# Reading a minibinder interface on a glyoxalase

A cysteine sits near the end of a helix on this glyoxalase from Pseudomonadota, with a charged strand nearby. That patch is the site for a helical minibinder of 80 residues.

Target sequence: MTNPITEQLGDLVIGIDHIAIAVADVDASIAHYSCALGFTLLERSEVSGDHSGMVYAVLKSGSSTVVLVQGTSPESQVSKFIAAFGTGMHHIAFAVKDLDAALSIVKETGGSVDTPVIADNGIRQAFLQRDAASGVRIELIERAEVPFSEKNVEGLFRALEAKDLY

Starting binder: SDAEERERRRRRRVKRELDRKIEDLRREVDRLSDSVPEITKQNFRNYLRDIKRMAETANARQIERLIDLLEAVKKELEQQ

This is the structural model for those sequences.
């Protein structure tokens, strides 16, 4: 009897696609990253769920992408995150070769996936359950070299909102 | 149409405001102390250039959000 080939999530990870940081004042944080730290602002947009929303900003330096997020009201999932944990890292997004395979491996190894696959404009992504040990949520993302889609960002926001997750 | 003309007038108004604020901020960067590193001054200039470029393809509502970014730049300058 041959042993099956066992895959693990790490084997599908290409790298870090971005980190997302929950902040109290996104425009102040953009100015600091851009003017004091020298990042380039690529996009500033707002998305809305059924009950609330958030502003997000995409900044880049070299191969690094930072996404700053701020809730538009106390009911925003971002504002709930800040109320529970303070400002700081909300999630790390790992780029993967095959999202469906990566999610299957997560489930087979005892992990939990908190959202459906959100797909638009060649970008597919999902949030895993927040890791209690680190306090950080992992996102898995599969995409070509394309800009963020507002529909993808909105879809992830709405998926957390619907379950009252943050 | 009249609605399209009103939107073009609104956009022109907010674009003029944005351009004025950018020029004011550029002058403030030029007035920063010589003790402020040149790279920091250049970061401000680059950011203001990027905001101006974004405004060229933005509608009036988007330009208003860019003006909010300029207010944040003013506060960041005060930290220098």
């Amino acid at each position: 009897m041959t042993n099956p080939i066992t895959e693990q999530l790490g084997d599908l990870v290409i790298g870090i696609d971005h980190i997302a940081i929950a902040v109290a004042d996104v425009d102040a944080s953009i100015a600091h990253y851009s003017c004091a730290l020298g990042f380039t602002l690529l996009e500033r947009s707002e998305v809305s769920g059924d009950h609330s929303g958030m502003v997000y900003a995409v900044l880049k330096s070299g191969s690094s992408t930072v996404v700053l997020v701020q809730g538009t009201s106390p009911e925003s999932q971002v504002s709930k995150f800040i109320a529970a944990f303070g400002t700081g890292m909300h999630h790390i997004a790992f780029a993967v070769k095959d999202l469906d395979a990566a999610l299957s491996i997560v489930k087979e190894t005892g992990g939990s996936v908190d959202t459906p696959v959100i797909a638009d404009n060649g970008i597919r992504q999902a949030f895993l359950q927040r890791d209690a040990a680190s306090g950080v949520r992992i996102e898995l993302i599969e995409r070509a070299e394309v800009p963020f889609s507002e529909k993808n960002v909105e879809g992830l926001f709405r998926a957390l909102e619907a379950k009252d997750l943050y | 149409s009249d609605a399209e003309e009103r939107e073009r007038r609104r956009r022109r108004r907010v674009k003029r405001e944005l351009d004025r604020k950018i020029e004011d901020l550029r002058r403030e960067v030029d007035r920063l102390s010589d003790s402020v590193p040149e790279i920091t001054k250049q970061n401000f200039r680059n950011y203001l250039r990027d905001i101006k470029r974004m405004a060229e393809t933005a509608n009036a509502r988007q330009i208003e959000r860019l003006i909010d970014l300029l207010e944040a730049v003013k506060k960041e300058l005060e930290q220098q």

All structures and binding effects here are computed predictions, not experimental findings.

At the start, the binder's second helix places Asn43, Phe44 and Tyr47 against target Cys35, and Met54 against target Leu41. Its third helix passes target Arg44, Asp27, Ala31 and His32. Substitutions are always in the binder, and each mutant is built on and compared with the current lead, initially the starting design.

## The third helix

Q: What happens with Arg65Lys and Leu69Glu together?

A: The mutant is predicted to bind more weakly. Lys65 only grazes target Arg44, easing the like-charge pairing that Arg65 had there. However, Leu69 rested on target Asp27 and Arg44, whereas Glu69 lies against Ile30 and Asp27, putting acid beside acid. That repulsion may outweigh any relief.

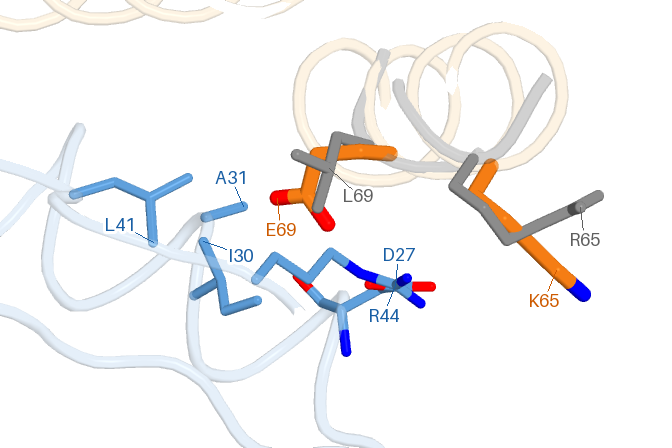
Leu69Glu and Arg65Lys near target Asp27, Ile30 and Arg44, with old side chains gray, new ones orange and target residues blue. Only one of the repeated predictions is pictured each time, with dashes for its possible hydrogen bonds; the description keeps to bonds found in a majority of the models.

Q: How does Glu76Ser fare on its own?

A: It is a much poorer predicted binder. Glu76 lies across target Ala31 and His32 and hydrogen-bonds to the histidine. The mutant has no reliable modelled placement; serine is probably too short to cover this surface.

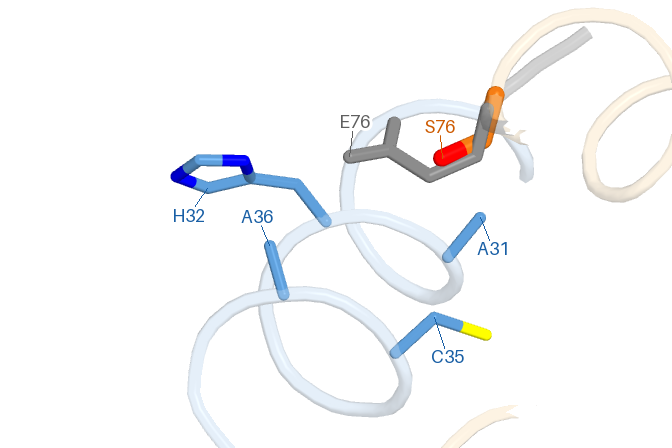
Glu76Ser beside target Ala31, His32, Cys35 and Ala36.

Q: What does Val73Ala do?

A: Predicted binding becomes much tighter, and this mutant becomes the current lead. Both valine and alanine merely brush target Ala31, and binder Tyr47 loses its contact with that residue, so the contacts do not explain the gain. Alanine favors helices more than valine does and takes less room, either of which might help.

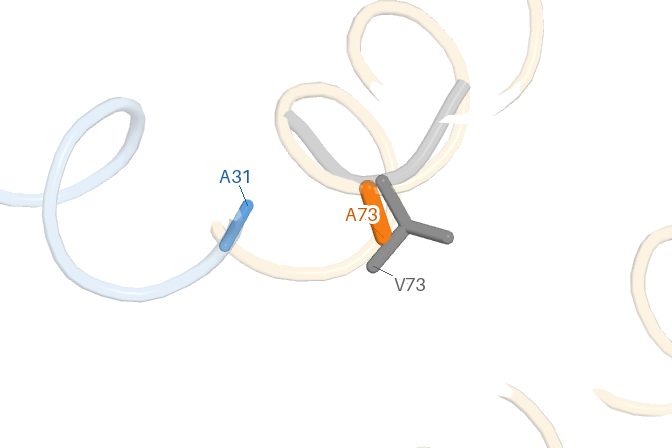
Val73Ala opposite target Ala31.

Q: What about Arg65Gln with Leu69Arg?

A: This pair is predicted to bind more weakly. In the current lead, Arg65 leans on target Arg44, and Leu69 on Asp27, Ile30 and Arg44. Gln65 makes no lasting contact, and Arg69 only skims the surface. Binder Tyr47 and Met54 also lose their packing on target Ile30 and Leu41, respectively, suggesting a generally looser fit.

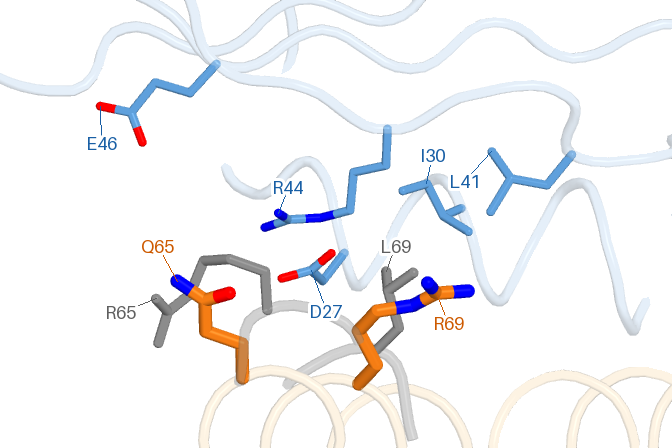
Leu69Arg and Arg65Gln near target Asp27, Ile30, Leu41 and Arg44.

## Along the target helix

Q: What follows from Asn43Trp plus Ala72Met?

A: The result is a far poorer predicted binder, with no dependable arrangement on the target. Asn43 hydrogen-bonds to the backbone of target Cys35, and Ala72 sits against target Asp27. Both replacements are bulkier and may crowd these close approaches.

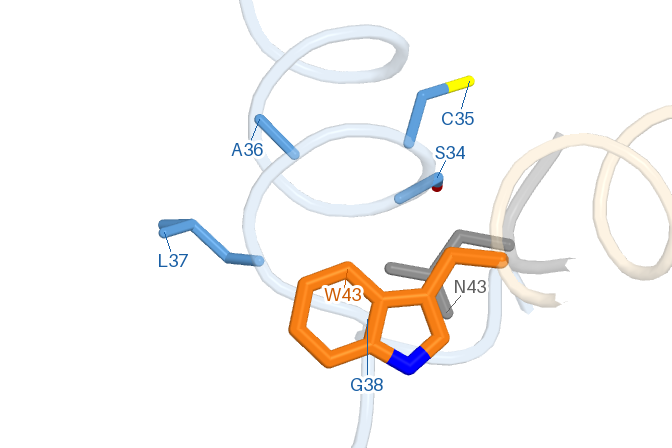
Asn43Trp by target Ser34, Cys35, Ala36 and Gly38.

Q: And Asn43Gln combined with Glu76Gln?

A: Predicted binding is much weaker. Gln43 keeps the backbone bond to target Cys35, adds one to Ala36 and reaches Gly38, while binder Arg53 gains a bond to the target's Leu41 backbone. Gln76, though, gives up the His32 hydrogen bond and hardly meets the target helix. That loss may dominate, although the two effects cannot be separated.

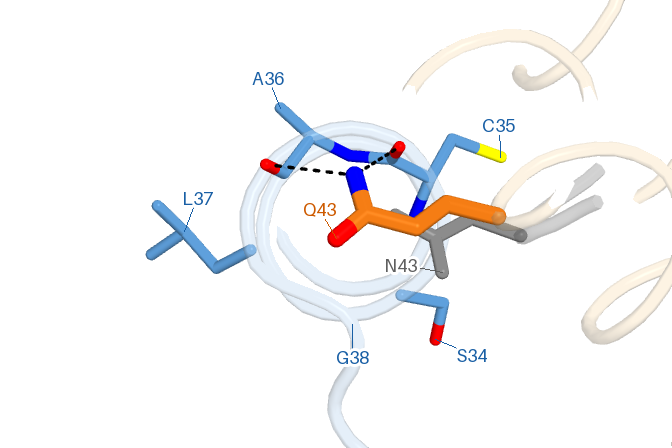
Asn43Gln by target Cys35, Ala36 and Gly38.

Q: How do Arg65Glu and Glu76Tyr perform?

A: Together they are predicted to bind far more weakly. Glu65 forms a salt bridge with target Arg44 but also approaches the like-charged Glu46. Tyr76 covers target Ala31 and Cys35 while abandoning His32. A new salt bridge need not pay for what changes around it.

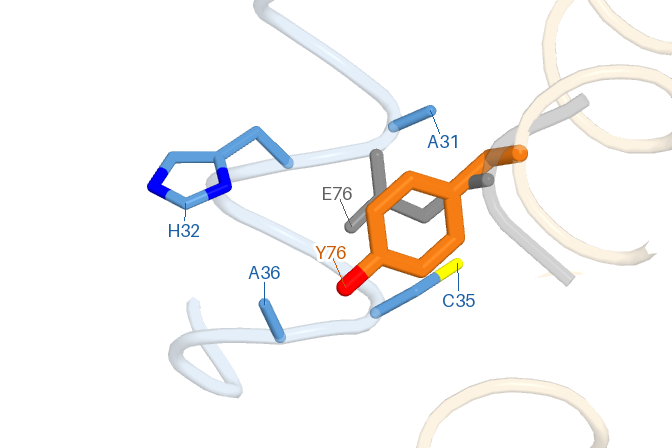
Glu76Tyr beside target Ala31, His32 and Cys35.

## Between the target helix and strand

Q: What is the effect of Asp50Phe with Arg65His?

A: The mutant is a much poorer predicted binder, and its position on the target is uncertain. Asp50 lightly touches target Thr40 and Leu41, where a phenyl ring may not fit. The shorter histidine may also fail to replace Arg65's packing on target Arg44.

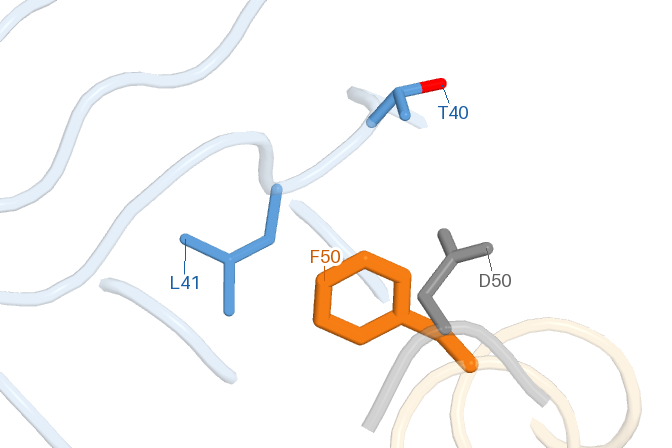
Asp50Phe near target Thr40 and Leu41.

Q: What comes of Leu69Trp and Glu76Val?

A: Predicted binding weakens sharply, and no convincing complex emerges. Tryptophan may be too large for Leu69's place among target Asp27, Ile30 and Arg44. Valine has neither Glu76's reach nor its ability to hydrogen-bond to target His32.

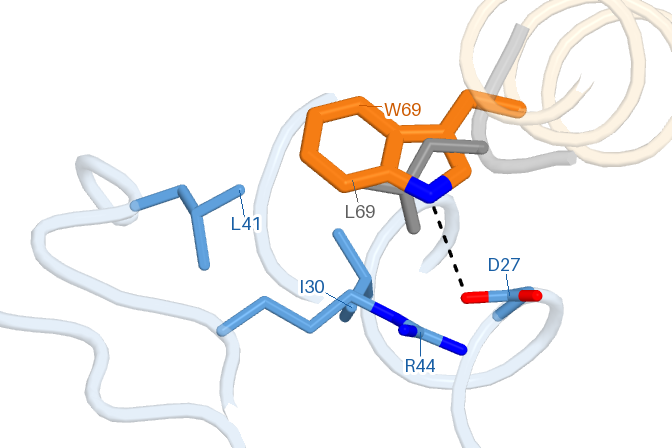
Leu69Trp among target Asp27, Ile30, Leu41 and Arg44.

Q: How does Tyr47Trp fare alongside Met54Gln?

A: This mutant is predicted to bind much more weakly, with no trustworthy placement. Tyr47 nestles among target Ile30, Ser34, Cys35 and Leu41, and Met54 rests on target Leu41 and Glu43. A larger ring could crowd the first spot, and a polar amide may cover the leucine poorly.

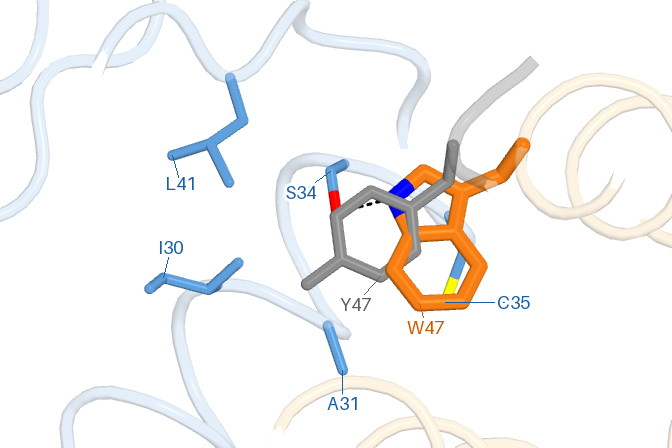
Tyr47Trp among target Ile30, Ser34, Cys35 and Leu41.

Q: How does Tyr47Phe fare alongside Leu69Ser?

A: It is a better predicted binder and becomes the current lead, retaining Ala73. Phe47 stays on target Ser34 and Cys35 but no longer packs against Ile30 or Leu41. Ser69 trades leucine's packing for hydrogen bonds to target Asp27 and Arg44; a small hydroxyl plausibly suits a spot between opposite charges. Binder Arg53 gains a bond to the target's Leu41 backbone, while Glu76 loses its hold on Ala31 and His32. Neither substitution can take sole credit.

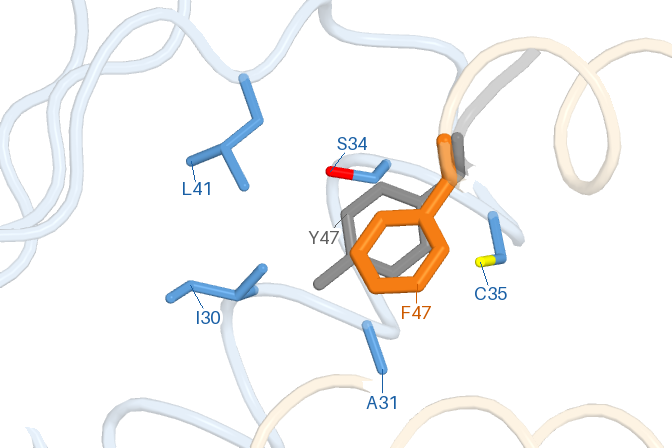
Tyr47Phe among target Ile30, Ser34, Cys35 and Leu41.

## The strand edge

Q: What do Ile51Val and Arg65Phe do?

A: They give a far poorer predicted binder. Val51 loses isoleucine's faint contact with target Leu41. Phe65 removes the like-charge pairing with target Arg44 and lies on both Arg44 and Glu46, but a nonpolar ring may be a poor cover for charged groups.

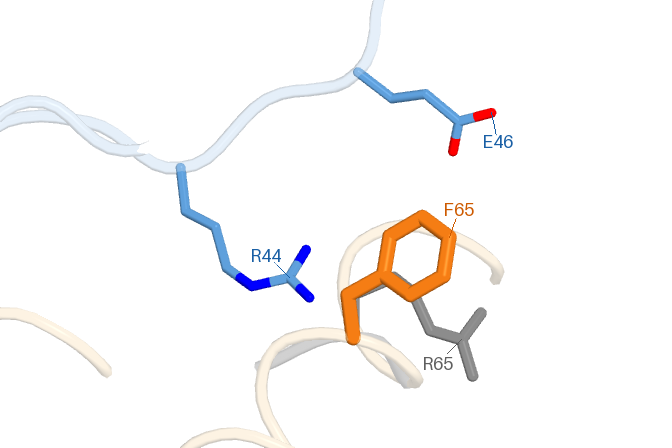
Arg65Phe beside target Arg44 and Glu46.

Q: What happens with Asp50Pro alone?

A: Predicted binding is much weaker. Asp50 lay by target Thr40 and Leu41, but Pro50 meets Arg44, and binder Arg53 loses its bond to the Leu41 backbone. Proline lacks the backbone NH that a helix needs, so it may distort the second helix and shift the binder.

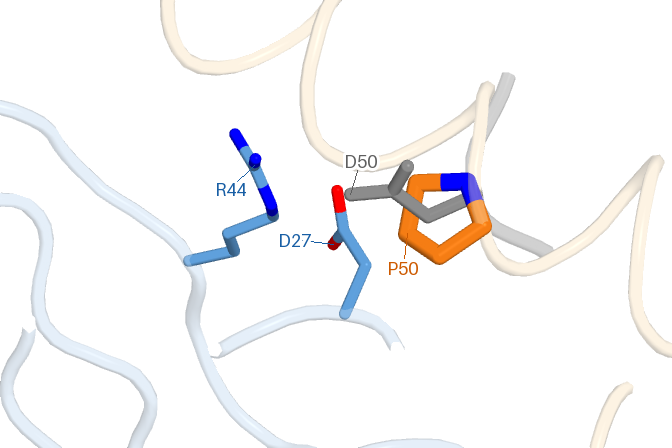
Asp50Pro with target Asp27 and Arg44, the old binder laid onto the new pose.

## The second helix and its neighbors

Q: What results from Asn43Phe with Phe47Asp?

A: The pair is predicted to bind far more weakly, and the binder has no well-defined position. Phenylalanine cannot make Asn43's side-chain bond to the target's Cys35 backbone, and aspartate puts a charge where Phe47's ring covered target Ser34 and Cys35.

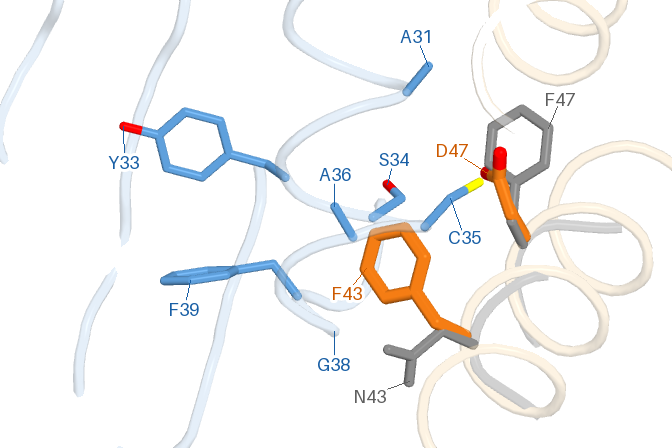
Asn43Phe and Phe47Asp near target Ser34, Cys35 and Gly38, the mutant laid onto the earlier design's pose.

Q: What about Arg53Val with Asp68Asn?

A: This is a poorer predicted binder. Asn68 removes a like charge near target Asp27, binder Met54 gains contact with target Leu42, and Arg65 forms a salt bridge with target Glu46. Yet Val53 cannot replace arginine's bond to the target's Leu41 backbone, which may matter more.

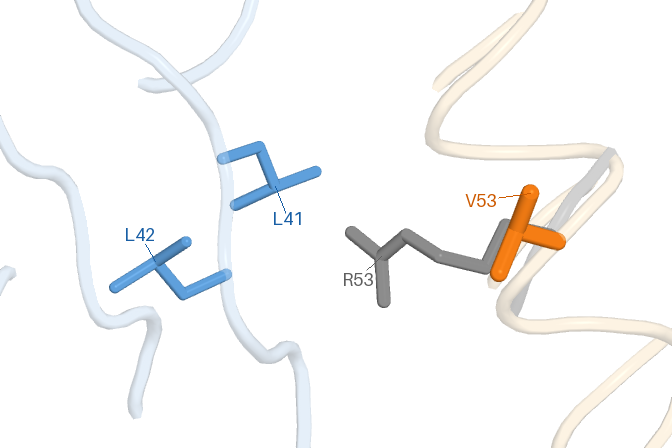
Arg53Val near target Leu41 and Leu42.

Q: How do Asn43Tyr and Ala72Tyr perform?

A: Predicted binding falls steeply, leaving no credible docked arrangement. Large rings replace compact residues that sat against target Cys35 and Asp27, respectively. As with the earlier enlargement of these positions, crowding is a plausible cause.

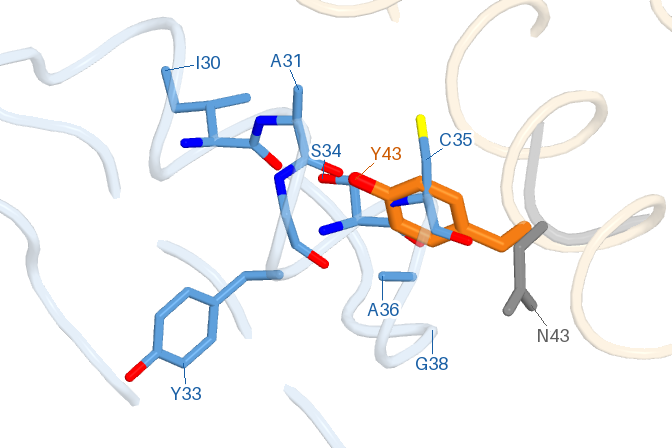
Asn43Tyr near target Ser34, Cys35 and Gly38, the mutant laid onto the earlier design's pose.

Q: What is the effect of Met54Leu with Glu76Met?

A: The mutant is predicted to bind more tightly and becomes the current lead. Leu54 keeps methionine's contacts with target Leu41 and Glu43. Glu76 had been only grazing the target helix, whereas Met76 settles onto Ala31, His32 and Cys35, a surface that may suit a long, flexible, nonpolar chain. Binder Asp50 and Leu66 also gain packing on target Leu41 and Arg44, respectively. The gain belongs to the pair.

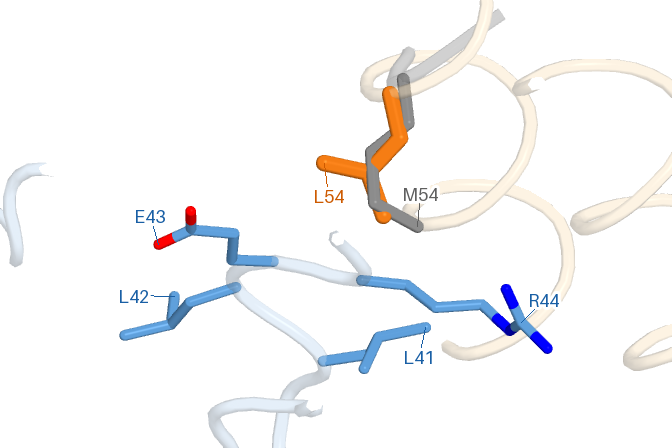
Met54Leu beside target Leu41, Leu42 and Glu43.

Q: What follows from Asp50Asn and Ala73Glu?

A: The mutant is a much poorer predicted binder. In the current lead, Asp50 rests on target Leu41 and hydrogen-bonds to its backbone, while Asn50 scarcely touches it. Glu73 presses on target Cys35, and binder Phe47 gains contact with Ile30. The lost bond, or added bulk and charge at position 73, could be responsible.

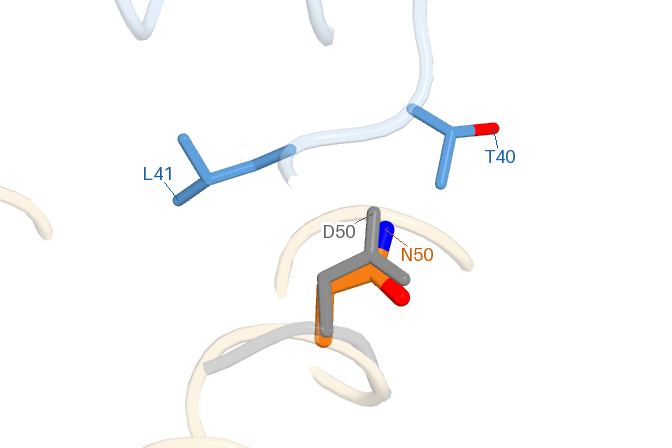
Asp50Asn near target Thr40 and Leu41.

## What this target wants from a binder

The best design carries Tyr47Phe, Met54Leu, Leu69Ser, Val73Ala and Glu76Met. It is predicted to bind much more tightly than the start, with a confidently modelled interface.

Final binder: SDAEERERRRRRRVKRELDRKIEDLRREVDRLSDSVPEITKQNFRNFLRDIKRLAETANARQIERLIDSLEAAKKMLEQQ

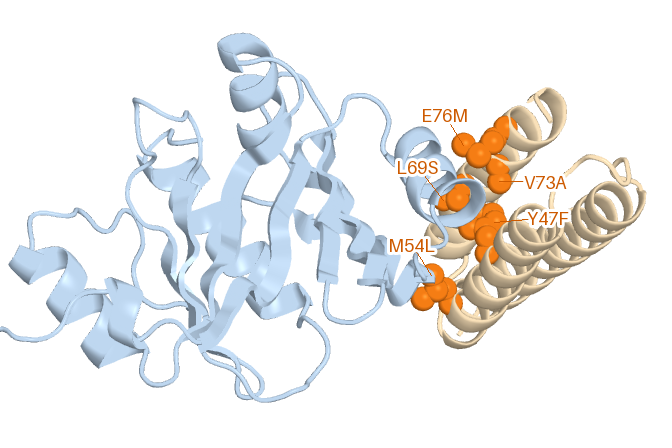
The final complex, with the target pale blue, the binder pale orange and side chains that differ from the start as orange spheres.

Around target Cys35, the predictions favor binder Asn43 bonding to the backbone, Phe44 and Phe47 packing alongside, and a flexible Met76 extending over Ala31 and His32. Small residues are favored at binder positions 72 and 73, with alanine at 73 the only gain traced to a single substitution.

Along the target strand, they favor Asp50 and Arg53 bonding to the Leu41 backbone, with nonpolar Leu54 over its side chain. Binder Ser69 links target Asp27 and Arg44, Arg65 and Leu66 pack on Arg44, and Arg61 pairs with target Glu46.

The predictions argue against proline at binder position 50 and serine at 76. More tentatively, since these changes came in pairs, avoid bulk at 43, 50, 69 and 72, charge at 47, 69 or 73, tryptophan at 47, and replacing Arg65 just to relieve its like-charge pairing.